# Tuning a nanobody against a Vulcanisaeta PadR regulator

The target was a PadR family transcriptional regulator from an unclassified Vulcanisaeta, possibly a single domain of it.

Target sequence: MSQKALNRLMAKLTKENLWIYVVKLLMERPMYGYEIAREVRERFNINITNVGVYVVLYKMERDGLVETFMSDGSKMYRLSRKPWSFG

Starting nanobody, numbered sequentially: QVQLVESGGGLVQAGGSLRLSCAASRRFFDFLGFAWFRQAPGKEREFVAKIGLVGGSTTYGDSVKGRFTISRDNAEYLVYLQMDSLKPEDTAVYYCAASDRDPDSPRAENYDYWGQGTQVTVSS

All structures and binding effects here are computational predictions, not measurements.

## 1. R27I+D100T

The starting nanobody had no reliable placement on the target, so neither R27 in CDR1 nor D100 in CDR3 had known partners. With R27I+D100T, predicted affinity fell. Two charges were gone and the placement was still uncertain, so the starting design remained the template.

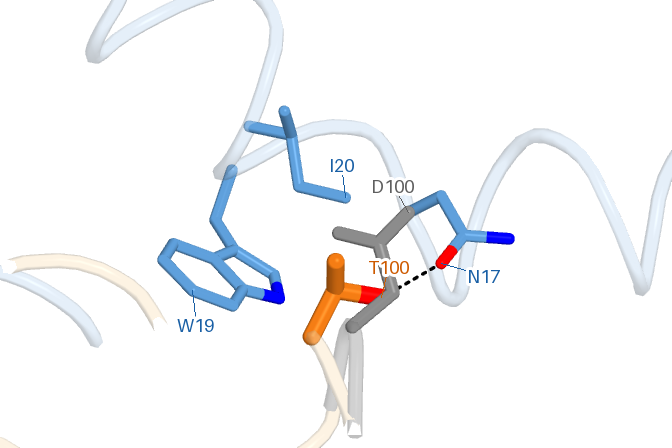
D100T near target N17, W19 and I20, with the old binder laid onto the new pose, the old side chain gray, the new one orange and target residues blue. Only one of the repeated predictions is pictured each time, with dashes for its possible hydrogen bonds; the discussion ignores those that don't recur across predictions.

## 2. D30Y+F31Y

The binder's D30 and F31, neighbors in CDR1, likewise had no assignable contacts. Making both tyrosine destabilized the modelled complex. The extra ring and hydroxyls produced no settled interface from which to read a cause.

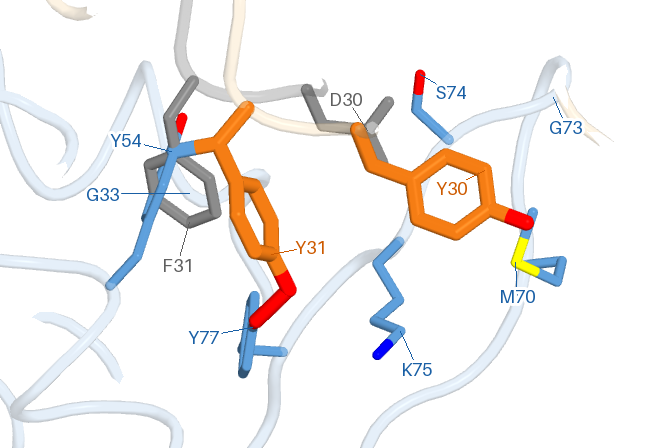
D30Y+F31Y with target G33, Y54, S74, K75 and Y77.

## 3. F28I+R101K

The binder's F28 in CDR1 and R101 in CDR3, also without defined partners, became isoleucine and lysine. This was a predicted loss for binding. Hydrophobicity and charge were preserved, but the docking stayed too uncertain to explain the result.

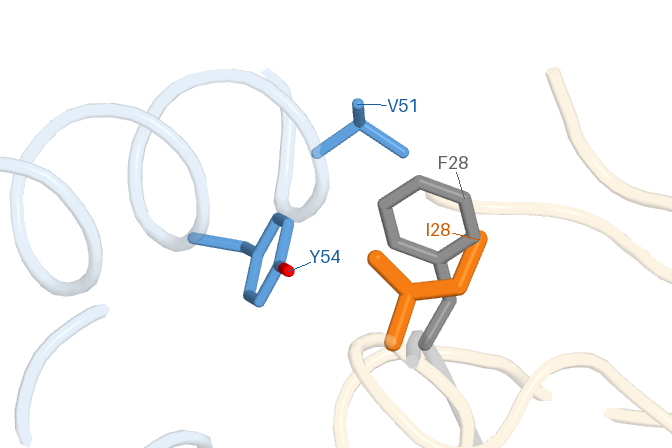
F28I with target V51 and Y54.

## 4. L53P

In CDR2, the binder's L53 had no established contact. The L53P mutant was predicted to be better able to bind, and became the template. The nanobody now docked convincingly, with P53 against the target's helical Y34. Proline restricts the backbone and sits well on aromatic rings, and either property may have helped.

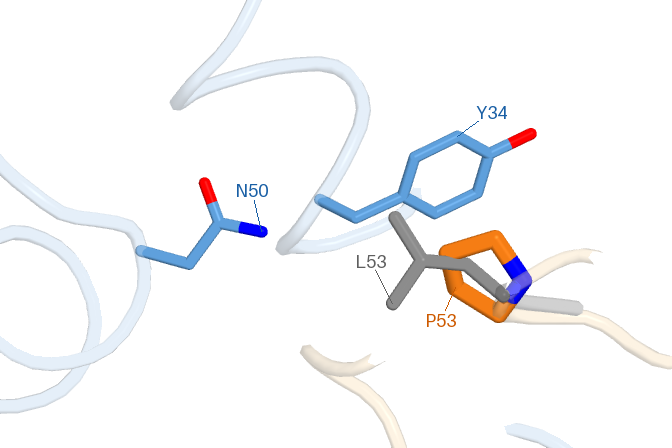
L53P with target Y34 and N50.

## 5. V54A

The binder's V54, next along CDR2, rested against target Y32, Y34 and S74. With alanine there, the target was expected to be held about equally tightly, and the template was unchanged. A54 kept only the Y34 contact, suggesting that valine's extra reach contributed little.

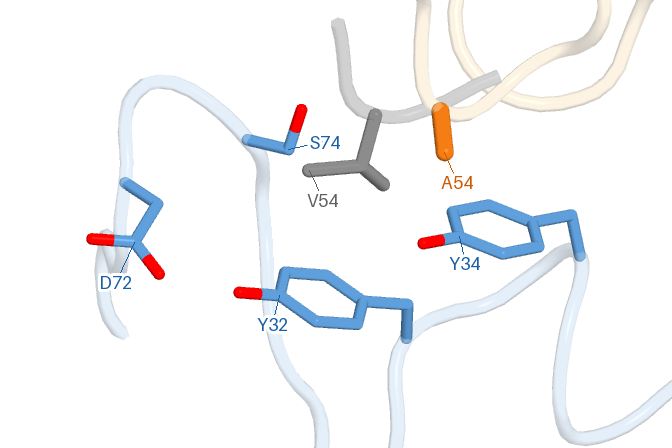
V54A with target Y32, Y34, D72 and S74.

## 6. F28L+D100F

The binder's F28 lay against target V51 and Y54. Its D100 touched target T49 and V51, hydrogen-bonded through its backbone to N50, and used its side chain to engage the backbone of N50 and V51. With F28L+D100F, computed affinity fell sharply, and the docking became unreliable. Aspartate suits the exposed amides at the start of a helix, which phenylalanine cannot satisfy, although F28L may have shared the blame.

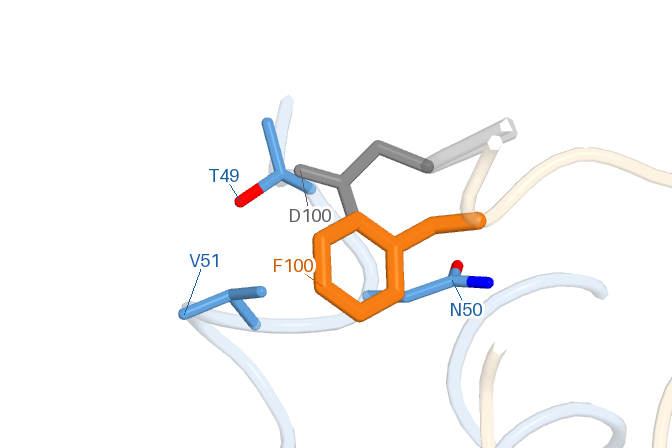
D100F with target T49, N50 and V51, the mutant laid onto the earlier design's pose.

## 7. D30G+R101H

The binder's D30 grazed target Y34, S74 and K75, while its R101 hydrogen-bonded to target N47 and lay near the like-charged R41. D30G+R101H strongly destabilized the predicted complex, leaving no clear placement. Glycine may have loosened CDR1, or histidine may have been too short to reach N47. Any relief of charge repulsion was apparently not enough.

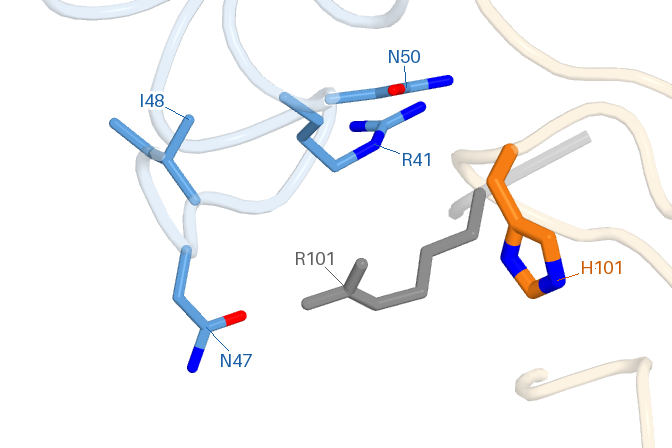
R101H with target R41, N47, I48 and N50, the mutant laid onto the earlier design's pose.

## 8. F31S+P53Q

The binder's F31 nestled among target G33, N50, Y54, L57 and Y77, its backbone bonded to N50, while P53 lay on target Y34. F31S+P53Q was a large predicted loss for binding, and the pose became doubtful. Serine could hardly fill the ring's largely hydrophobic pocket, but the proline left at the same time, so either could have been responsible.

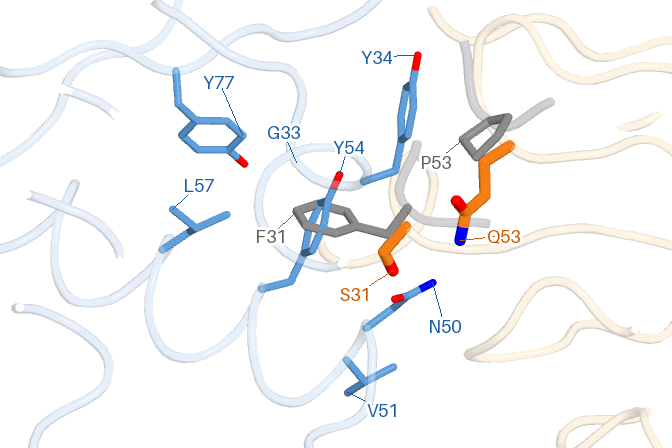
F31S+P53Q with target G33, Y34, N50, Y54, L57 and Y77.

## 9. P53L+V54I

Both changes were in CDR2, where P53 and V54 shared target Y34 and the valine also reached Y32 and S74. The mutant was predicted to be less able to bind. Like the starting design, it had leucine at binder position 53 and no dependable docking, so a larger hydrophobic neighbor did not seem to replace proline.

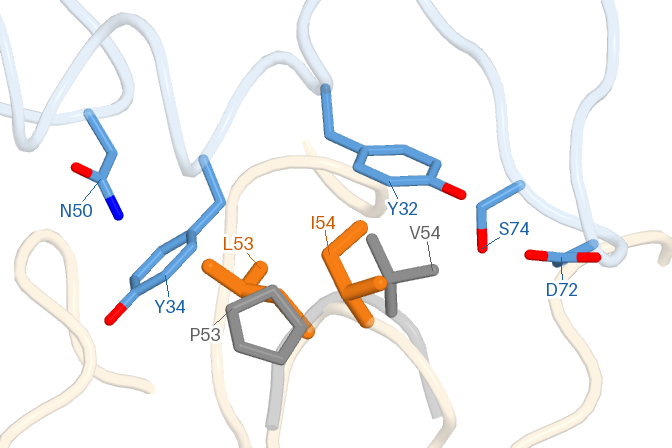
P53L+V54I with target Y32, Y34, N50, D72 and S74.

## 10. F28Y+D100T

This mutant altered the binder's F28, beside target V51 and Y54, and D100, bonded to target N50 and V51. Had it been adopted, the target was expected to be held more weakly. Its placement was unresolved. Threonine, shorter and uncharged, probably mimicked aspartate poorly, though the tyrosine's added hydroxyl could also have mattered.

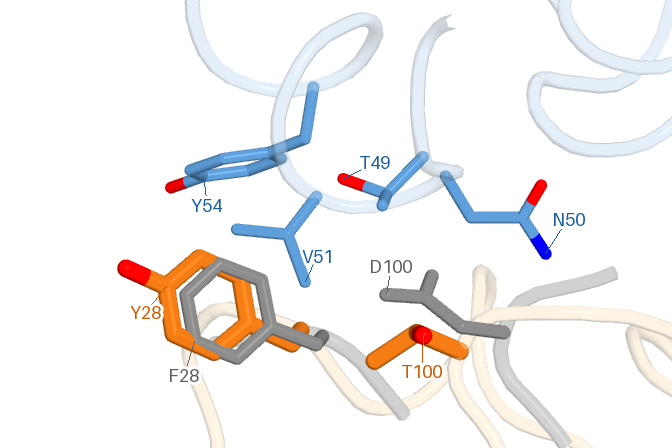
F28Y+D100T with target T49, N50, V51 and Y54.

## 11. F28T+P53L

Here the binder gave up F28, against target V51 and Y54, and P53, against target Y34. Predicted affinity dropped steeply, and no trustworthy pose remained. Losing proline was again a plausible cause, perhaps compounded by putting a polar threonine on a hydrophobic patch.

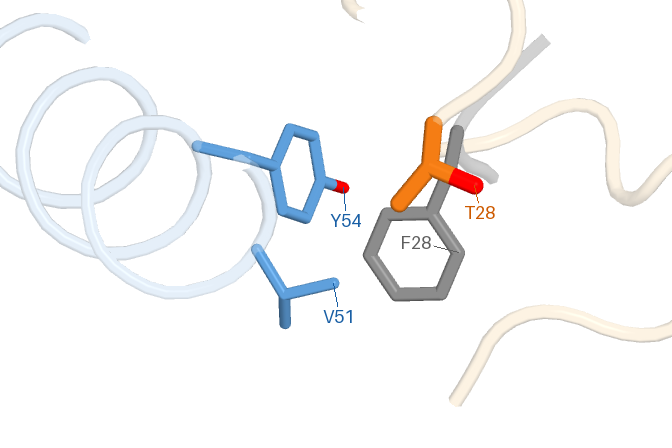
F28T with target V51 and Y54.

## 12. F28V+V54G

Two binder side chains shrank: F28, on target V51 and Y54, and V54, on target Y32, Y34 and S74. Together the changes stabilized the modelled complex, and the mutant became the template. V28 kept both partners, whereas G54 only brushed Y34. Valine may have fitted the helix surface more comfortably, or glycine may have eased the turn after proline, but the contacts did not explain the gain.

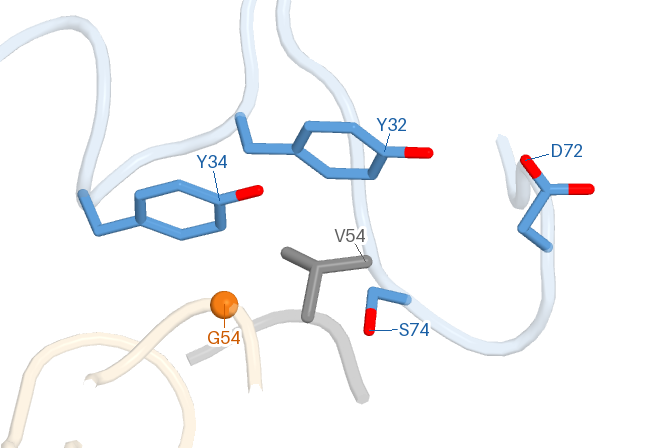
V54G with target Y32, Y34, D72 and S74.

## 13. D102Q

The binder's D102, in CDR3, had no consistent contact with the target. D102Q was essentially binding-neutral in the prediction and was not kept. Glutamine made glancing contact with target R41 and N50, apparently too peripheral to matter.

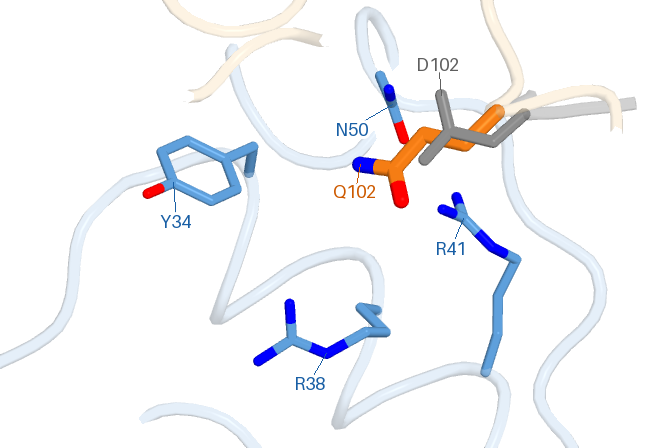
D102Q with target Y34, R38, R41 and N50.

## 14. N110D+Y113F

Further along CDR3, the binder's N110 had no steady partner and Y113 just reached target V51. The N110D+Y113F mutant was computed to be better able to bind, and took over as template. Neither new residue held a contact, but the binder's D100 gained a hydrogen bond to target T49. The effect may have been indirect, through the way the loop sat.

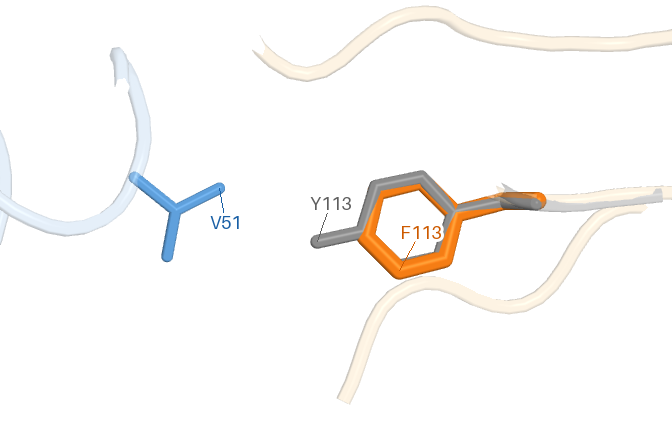
Y113F with target V51.

## 15. F31W

The binder's F31 now occupied a pocket of target G33, N50, V53, Y54, L57 and Y77. With tryptophan in its place, the target was expected to be held far more weakly, so phenylalanine stayed. W31 kept the same neighbors and the backbone bond to N50, so no lost contact accounted for this. The larger indole may simply have fitted badly.

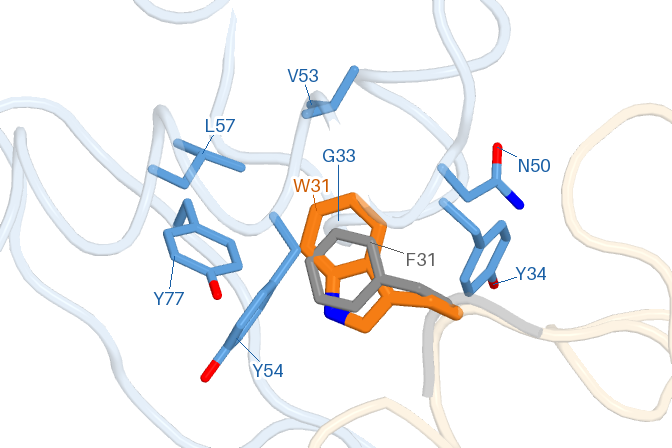
F31W with target G33, Y34, N50, V53, Y54, L57 and Y77.

## 16. L32F+A108P

The binder's L32 in CDR1 only skimmed target V51, and A108 in CDR3 had no steady contact. With L32F+A108P, predicted affinity rose, giving a new template. F32 lay against target N50 and V51, while P108 stayed off the interface. The backbones of binder S99 and D100 gained hydrogen bonds to target N50 and R41 respectively, although D100 lost its bond to T49. Fuller packing, a stiffer CDR3 or both could have been responsible.

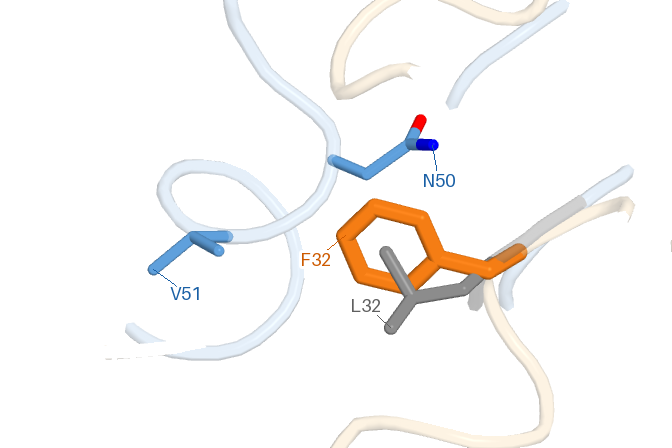
L32F with target N50 and V51.

## 17. P53Q+S99K

The binder's P53 still rested on target Y34, and S99 in CDR3 bonded through its backbone to target N50. P53Q+S99K severely destabilized the predicted complex and left the docking uncertain. Losing proline fitted the earlier pattern, though a long, charged lysine might also have disturbed the loop beside D100.

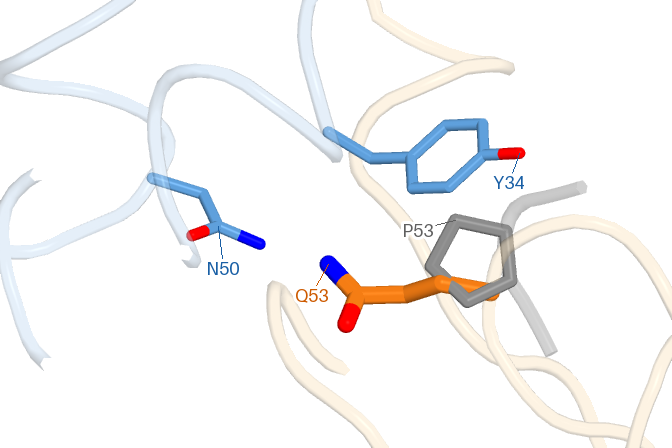
P53Q with target Y34 and N50.

## What the target wants from a binder

The best design was mutant 16, carrying F28V+L32F+L53P+V54G+A108P+N110D+Y113F. It had a confidently modelled interface and far better predicted binding than the start.

Final sequence: QVQLVESGGGLVQAGGSLRLSCAASRRVFDFFGFAWFRQAPGKEREFVAKIGPGGGSTTYGDSVKGRFTISRDNAEYLVYLQMDSLKPEDTAVYYCAASDRDPDSPRPEDYDFWGQGTQVTVSS

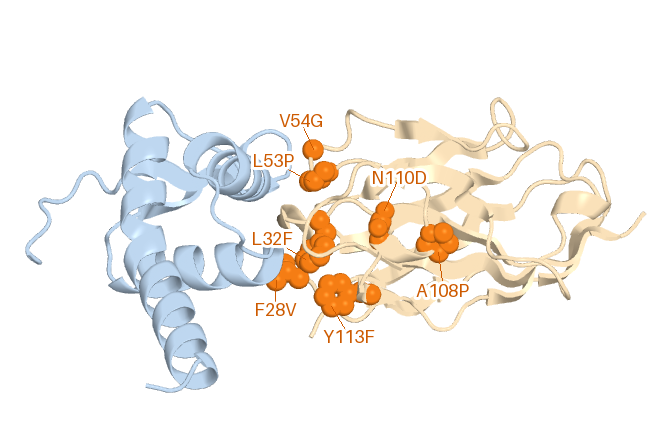
The whole final complex, with the target pale blue, the binder pale orange and side chains that differ from the start as orange spheres.

The predictions favored a binder built around the target helix running from N50 to L57. Binder position 31 suited phenylalanine, set between that helix, G33 and Y77. Around it, binder F32 covered target N50 and V51, while binder R27 and the compact, hydrophobic V28 lay against target Y54.

The start of that helix called for polar partners from CDR3. Binder D100 engaged the backbone of target N50 and V51 and also bonded to R41. Binder S99 and D102 bonded to target N50, and R101 to target N47 and the I48 backbone. At the target's strand, binder D30 bonded to the K75 backbone and framework N74 to S74.

In CDR2, the predictions favored proline at binder position 53 against target Y34, the only change shown by itself to improve modelled binding, while position 54 needed little or no side chain. They argued against tryptophan at binder position 31 and against giving up P53. Mutants replacing binder D30, S99, D100 or R101 also fared worse, though always alongside a second change, so the case for keeping those residues was less direct.